# Tuning a minibinder against a four helix bundle protein

The target, a four helix bundle protein or one domain of it: MGNFNNRFGFENLEVYQLALDMTAEIYRVTAAFPKTEQYRLSDQICRAATSIALNIAEGRGRGTDKDFCRFLHNARGSLLEALAGLQIAVRLGFLEASAYEALNDHAGRLNAKINALISTLKQD

The starting binder, 65 residues long: DELIEEVREWLSAFRKLREILEAFLARAEAEGSPEAAASTAQQLRRVDERIESLEERLRRLEANQ

Backbone model:
């Protein structure tokens, strides 16, 4: 029927909460980046991180599984963009490898939950 | 009921995102990054629209209790 999002409301909120935790962590680590032109990288990473949460929330409000899946794929794209920026930051010496490893582990958990939601939507 | 609680939890989650975005906007303005400030302000508007929508939905649900 038309109540798919209500059935997955709790799971969607859990994925959104995990995205928020990652976004807050990314905001904190990028605050330590050098203030020179590297703030452009910080902006890129932070914007990608907030887009993960926004795409999950936007998809939650859609009335069809197809639209929700589209937003979840967009969220995954934003997650990869944030990780790519963090990898660049490590190579430039702005971010410690251990801090990146923690964020990468968080991203792995988030990616797994996004994939599980996508898989559930395709099985309906 | 569970629907009212779900809306309250989503509203709380969006308010947390708003706090993060406000902090990033302040940082972008302090660093003199007009592109970052404009981008963050746009994300804040999207979040504020969602918060307003959820607040209205919550008011309707509570009025029907």
């Amino acid at each position: 029927m038309g109540n798919f999002n209500n059935r997955f409301g709790f799971e969607n909120l859990e994925v959104y909460q995990l995205a928020l935790d990652m976004t807050a962590e990314i905001y904190r680590v990028t605050a330590a980046f050098p203030k020179t032109e590297q703030y452009r990288l910080s902006d890129q990473i932070c914007r990608a991180a907030t887009s993960i949460a926004l795409n999950i929330a936007e998809g939650r409000g859609r009335g069809t599984d197809k639209d929700f899946c589209r937003f979840l794929h967009n969220a995954r794209g934003s997650l990869l963009e944030a990780l790519a920026g963090l990898q660049i930051a490590v190579r430039l010496g702005f971010l410690e490898a251990s801090a990146y490893e923690a964020l990468n582990d968080h991203a792995g958990r988030l990616n797994a939950k996004i994939n599980a939601l996508i898989s559930t939507l395709k099985q309906d | 009921d569970e629907l009212i609680e779900e809306v309250r939890e989503w509203l709380s989650a969006f308010r947390k995102l708003r706090e993060i975005l406000e902090a990033f906007l302040a940082r972008a303005e302090a660093e003199g990054s007009p592109e970052a400030a404009a981008s963050t302000a746009q994300q804040l508007r999207r979040v504020d629209e969602r918060i307003e929508s959820l607040e209205e939905r919550l008011r309707r649900l509570e009025a029907n209790q």

The site ran along the target's helices, from Leu13 and Tyr16 past Leu20 to Tyr27, and from Asp43 past Thr50 and Leu54 to Arg60. The binder's first helix made most of the contacts. All structures and binding effects here were computed, not measured. Each variant was built on, and compared with, the best design so far, called the reference.

## 1. Leu17Tyr

The binder's Leu17 packed against target Leu20, Ala53 and Leu54. With tyrosine there, the design ranked far lower and could not be placed confidently on the target. A large, polar-tipped ring may have fitted this hydrophobic patch poorly.

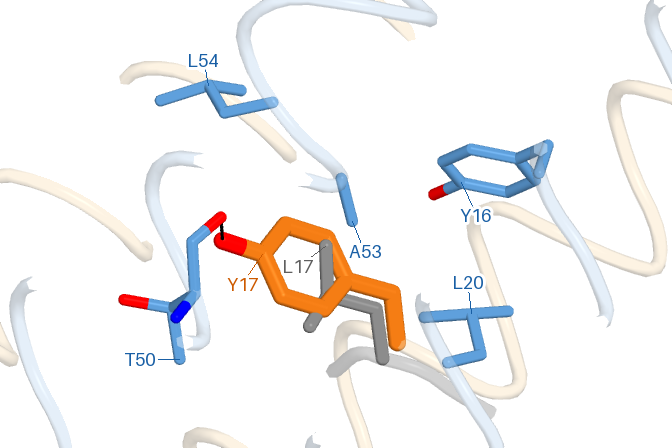
Leu17Tyr near target Leu20, Ala53 and Leu54, with the old side chain gray, the new one orange and target residues blue. The close-ups each come from a single predicted structure, whose polar contacts are dashed; a bond that most other predictions lack is treated as absent in the text.

## 2. Ser33Asp and Gln43Phe

Binder Ser33, in the loop, rested on target Tyr39, while Gln43 hydrogen-bonded to target Thr50 and touched Leu54. The pair was predicted to diminish binding sharply. No reliable binding position emerged, leaving the cause open.

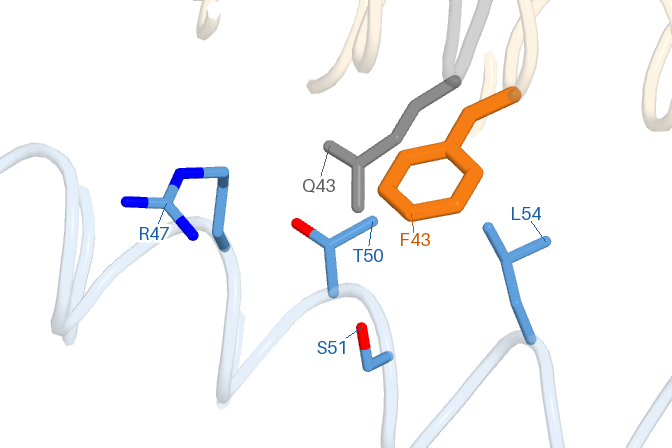
Gln43Phe beside target Arg47, Thr50, Ser51 and Leu54.

## 3. Arg27Val and Arg50Met

Binder Arg27 lay against target Tyr27 and Ala31, hydrogen-bonding to the Tyr27 backbone and Thr30. Binder Arg50 only grazed target Ala57 and Gly61. This variant came out far behind in the prediction, its placement uncertain. Valine cannot make arginine's side-chain hydrogen bonds, though either mutation could have been responsible.

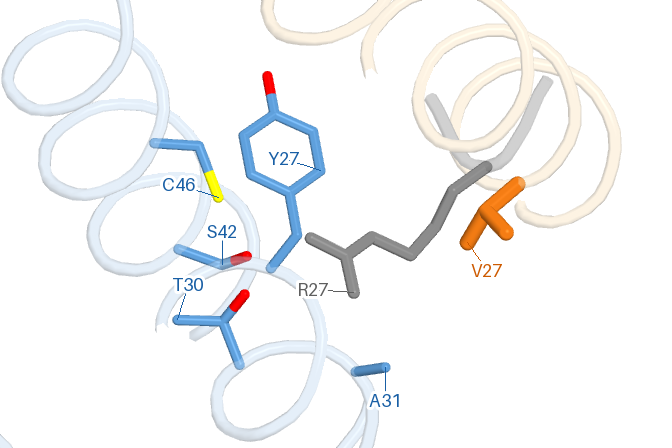
Arg27Val beside target Tyr27, Thr30 and Ala31.

## 4. Leu21Thr and Ala23Pro

Binder Leu21 leaned on target Thr50, and Ala23 met target Tyr27 through packing and a backbone hydrogen bond. The variant ranked lower. Thr21 kept only a faint contact, Pro23 had no steady one, and Arg27 lost its hydrogen bonds. Proline may have distorted the helix.

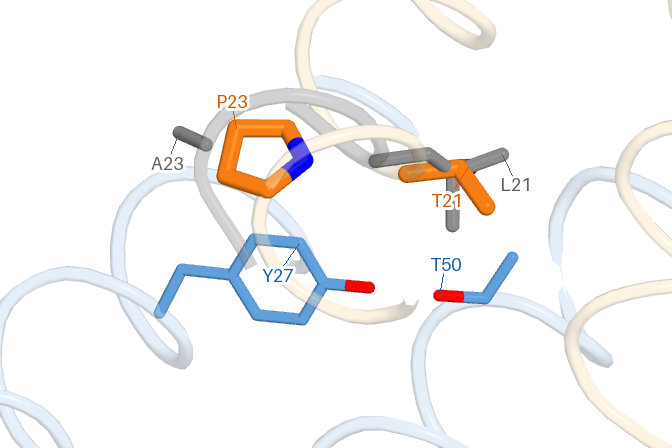
Leu21Thr and Ala23Pro with target Tyr27 and Thr50.

## 5. Lys16Leu and Arg27Ser

Binder Lys16 brushed target Leu20, while Arg27 held target Tyr27 and Thr30. By the model, the variant was much less likely to bind, and no dependable complex formed. Serine was plausibly too short to replace arginine, but its effect was not isolated.

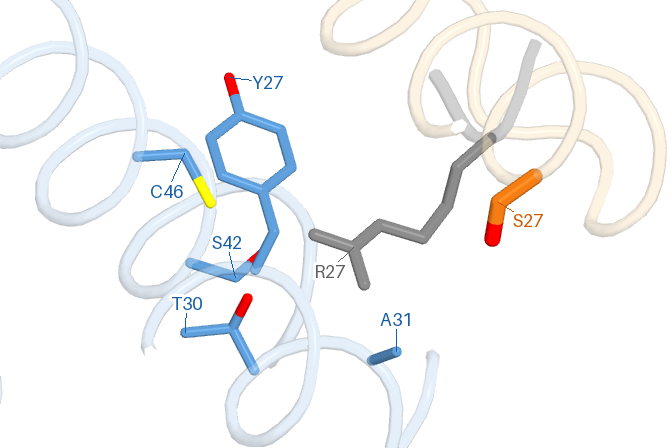
Arg27Ser near target Tyr27, Thr30 and Ala31.

## 6. Gln43Phe

The binder's Gln43, hydrogen-bonded to target Thr50, was now changed alone. The mutation was expected to hurt. Phenylalanine packed against target Arg47, Thr50 and Leu54, which apparently did not repay the lost hydrogen bond. The steeper fall in variant 2 suggested that Ser33Asp had added its own cost.

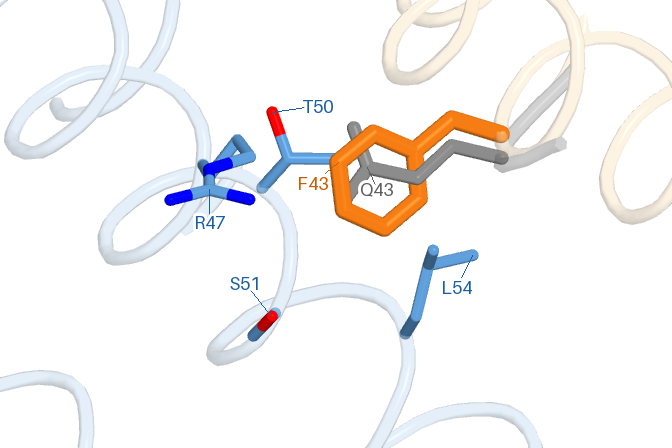
Gln43Phe among target Arg47, Thr50, Ser51 and Leu54.

## 7. Phe14Ser

Binder Phe14 sat against target Ala57. Serine was predicted to boost binding greatly, and this variant became the reference. Ser14 hydrogen-bonded to target Tyr16, while on the second helix Gln43 reached target Ser51 and Arg46 met Leu54. Removing the ring may have let the binder settle more closely.

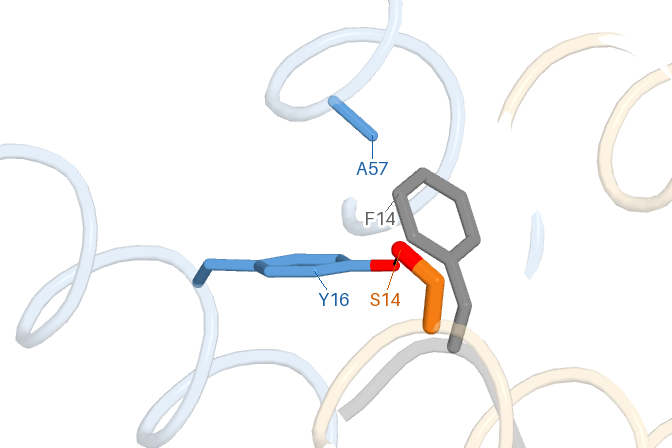
Phe14Ser with target Tyr16 and Ala57.

## 8. Arg27Leu

Binder Arg27 still hydrogen-bonded to target Thr30 and the Tyr27 backbone. Leucine ranked far lower and made no lasting target contact. This lone mutation suggested that arginine's reach and polar tip mattered here.

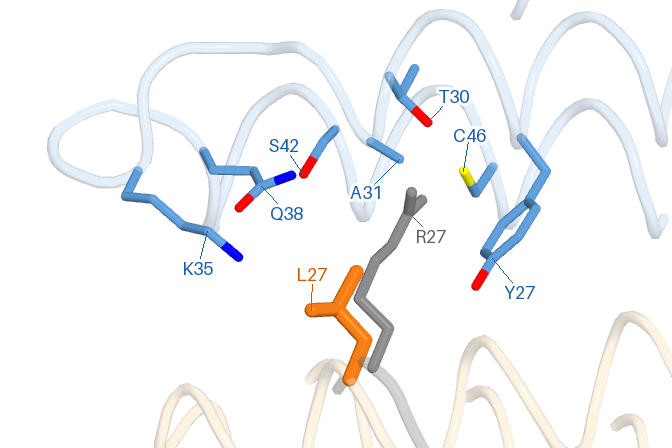
Arg27Leu near target Tyr27, Thr30 and Ala31.

## 9. Ile20Leu and Arg57Glu

In the reference, binder Ile20 only skimmed target Leu20, Thr23 and Ala24, and binder Arg57 sat near the like-charged target Arg60. The pair came out ahead in the prediction, and both mutations were carried forward. The new leucine packed against Thr23 and Ala24. Glu57 touched target Phe4 and formed a salt bridge with Arg60, which binder Glu6 released. Better fit, relieved repulsion or both could explain the gain.

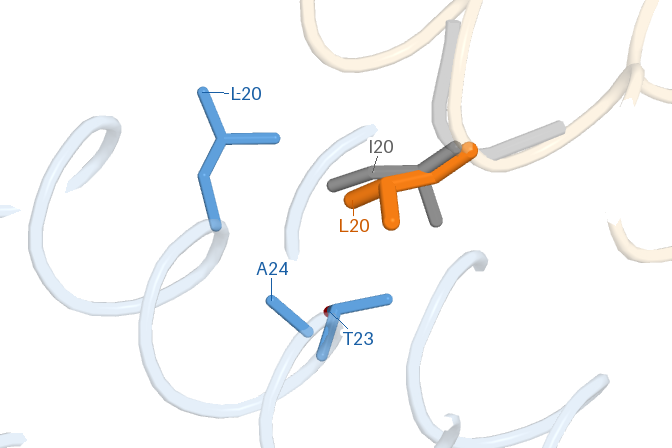
Ile20Leu against target Leu20, Thr23 and Ala24.

## 10. Arg27Trp and Leu54Tyr

Binder Arg27 engaged target Tyr27, Thr30 and Ala31, while binder Leu54 hardly reached target Arg60. Together the mutations were expected to hurt badly. Tyr54 hydrogen-bonded to the backbone of target Ala57, but Trp27 found no stable partner. Losing arginine was the likelier cause, given variant 8.

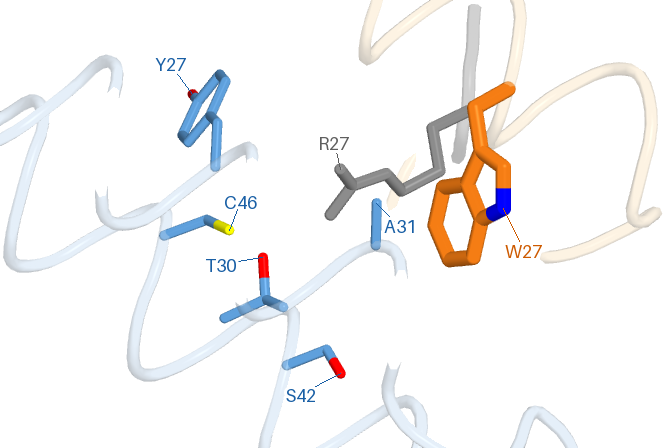
Arg27Trp near target Tyr27, Thr30 and Ala31.

## 11. Leu17Tyr and Ala23Leu

Binder Leu17 contacted target Leu20, Ala53 and Leu54, and Ala23 touched target Tyr27. The model rated this variant less likely to bind. Both new residues kept those contacts, and Tyr17 added a hydrogen bond to the target's Thr50 backbone. However, binder Gln43 lost its bonds to Arg47 and Ser51, perhaps displaced by the added bulk.

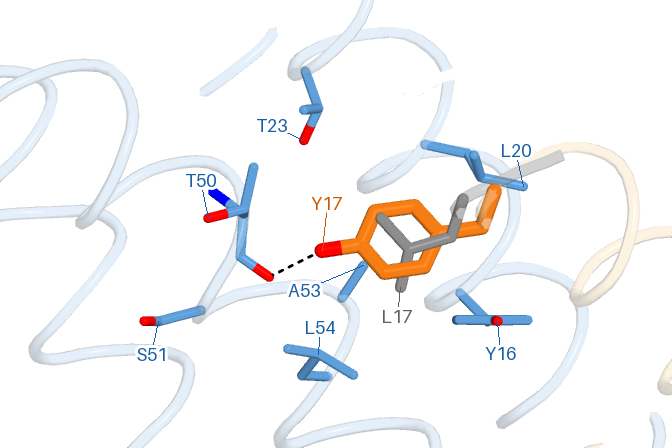
Leu17Tyr among target Leu20, Thr50, Ala53 and Leu54.

## 12. Leu17Lys and Leu21His

These binder leucines covered target Leu20, Ala53, Leu54 and Thr50. The variant fell far behind in the prediction, with no trustworthy placement. Burying charged or polar groups on this largely nonpolar surface was probably costly.

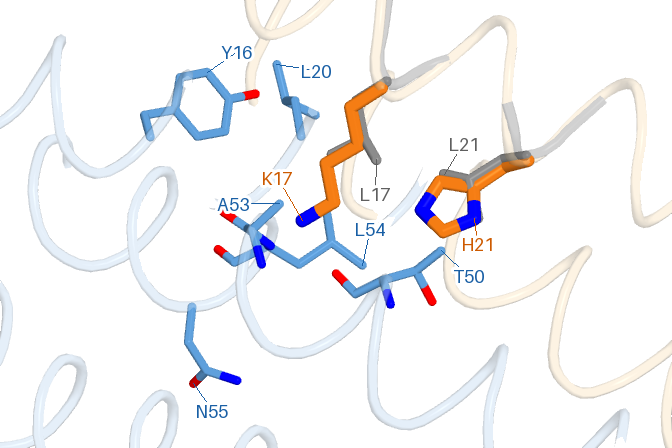
Leu17Lys and Leu21His, laid onto the earlier design's pose, near target Leu20, Thr50, Ala53 and Leu54.

## 13. Ser14Phe and Phe24Tyr

Binder Ser14 hydrogen-bonded to target Tyr16, and Phe24 nestled among target Thr23, Tyr27, Cys46 and Thr50. The pair ranked far lower. Phe14 returned to target Ala57, while Tyr24 kept only Tyr27 and Cys46. Undoing variant 7 could explain the drop, so the tyrosine's own effect remained unknown.

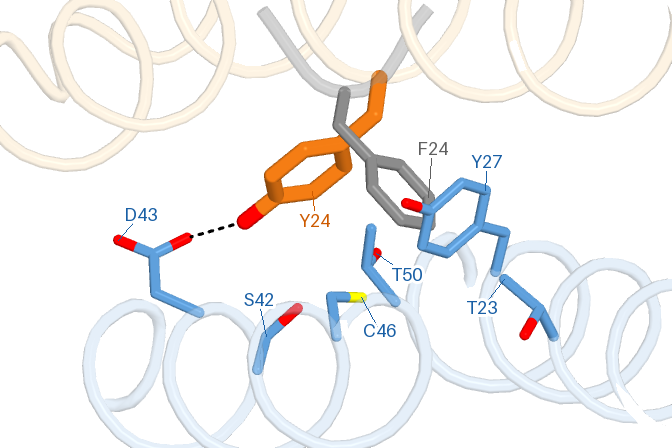
Phe24Tyr among target Thr23, Tyr27, Cys46 and Thr50.

## 14. Arg27His and Glu31Asp

Binder Arg27 bonded to target Tyr27 and Thr30, and Glu31 lay near the like-charged target Asp43. The mutations were predicted to diminish binding. Both new residues merely grazed target Lys35, and binder Ser33 lost a hydrogen bond to Asp43. Histidine apparently could not stand in for arginine, though the effects were not separated.

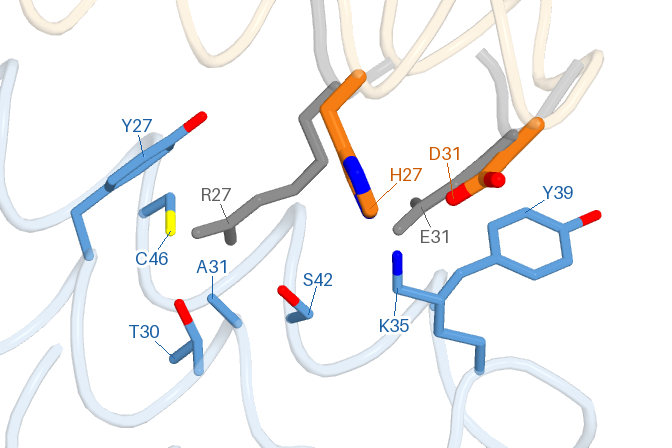
Arg27His and Glu31Asp near target Tyr27, Thr30 and Lys35.

## 15. Leu21Val

Binder Leu21 rested on target Thr50. Valine ranked about level, so the reference stayed. It touched target Tyr27 and Thr50 only lightly, suggesting that close packing here was dispensable.

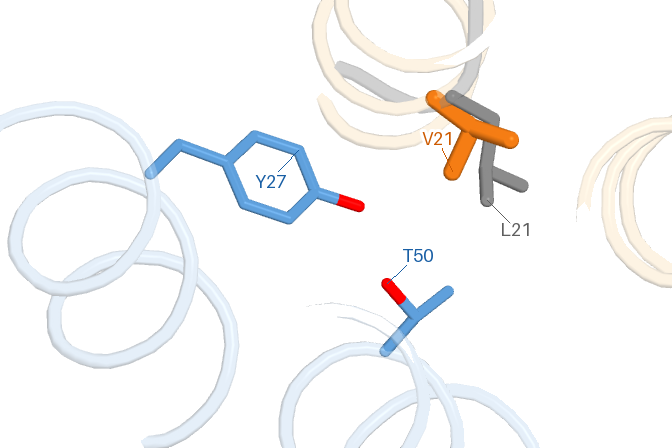
Leu21Val with target Tyr27 and Thr50.

## 16. Ser14Trp

The binder's Ser14 made its hydrogen bond to target Tyr16. Tryptophan left the design much less likely to bind, by the model. It packed against target Leu54 and Ala57 but gave up that bond. Like phenylalanine, it was probably too bulky.

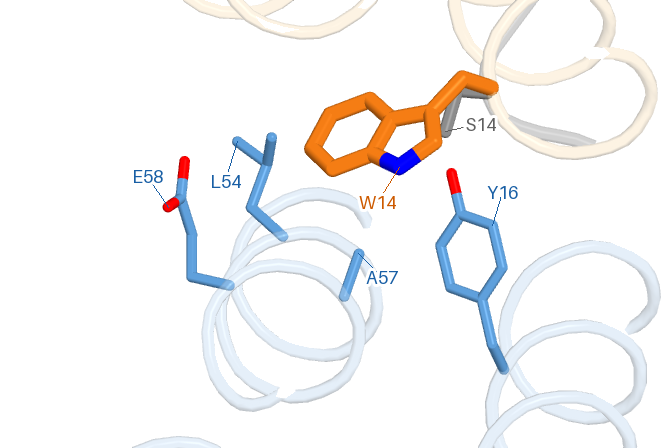
Ser14Trp near target Tyr16, Leu54 and Ala57.

## 17. Leu17Ile

Binder Leu17 lay across target Leu20, Ala53 and Leu54. Predicted binding was essentially unchanged with isoleucine, and leucine was retained. Ile17 shifted to target Tyr16 and Leu20, so similar size and hydrophobicity seemed sufficient. Binder Arg27 lost its hold on target Tyr27, and the contacts did not explain why this went unpenalized.

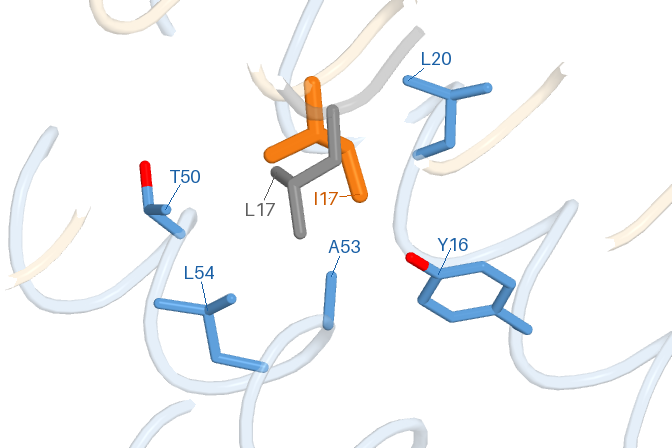
Leu17Ile among target Tyr16, Leu20, Ala53 and Leu54.

## 18. Leu20Val

The binder's Leu20 packed against target Thr23 and Ala24. Valine was expected to hurt severely. It met target Tyr27 instead, while binder Leu17 lost Ala53 and Phe24 lost Cys46. Valine, like the earlier isoleucine, branches close to the backbone and may have filled this spot poorly.

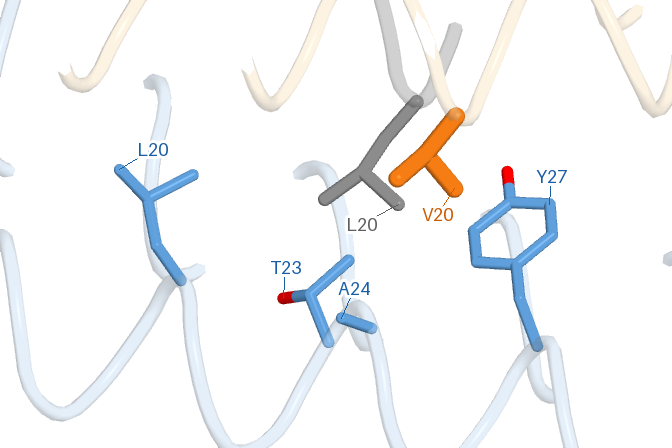
Leu20Val near target Thr23, Ala24 and Tyr27.

## The best design and what the target wants

Variant 9, carrying Phe14Ser, Ile20Leu and Arg57Glu, was the best overall. It ranked far above the start, with a confidently predicted interface.

Its sequence: DELIEEVREWLSASRKLRELLEAFLARAEAEGSPEAAASTAQQLRRVDERIESLEEELRRLEANQ

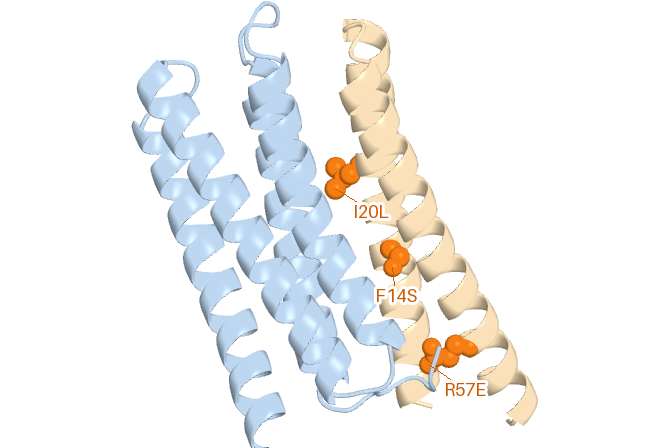
The final complex, with the target pale blue, the binder pale orange and side chains that differ from the start as orange spheres.

The predictions favored a hydrophobic stripe along the binder's first helix: leucine or isoleucine at 17, leucine at 20, and leucine or valine at 21. Trp10, packed among target Leu13, Tyr16, Ala57 and Arg60, and Phe24 also carried the modelled interface, though the first was never changed and the second never alone.

Around that stripe, the model preferred specific polar partners: a small serine at 14 for target Tyr16, arginine at 27 for target Tyr27 and Thr30, and glutamine at 43 for target Thr50 and Ser51. Glutamate at 57 complemented target Arg60, although it was tested only alongside Ile20Leu.

The predictions argued against aromatic rings at binder positions 14, 17 and 43, valine at 20, and every tested replacement of Arg27. Proline at 23 and lysine at 17 with histidine at 21 also looked risky, on the evidence of paired mutations only.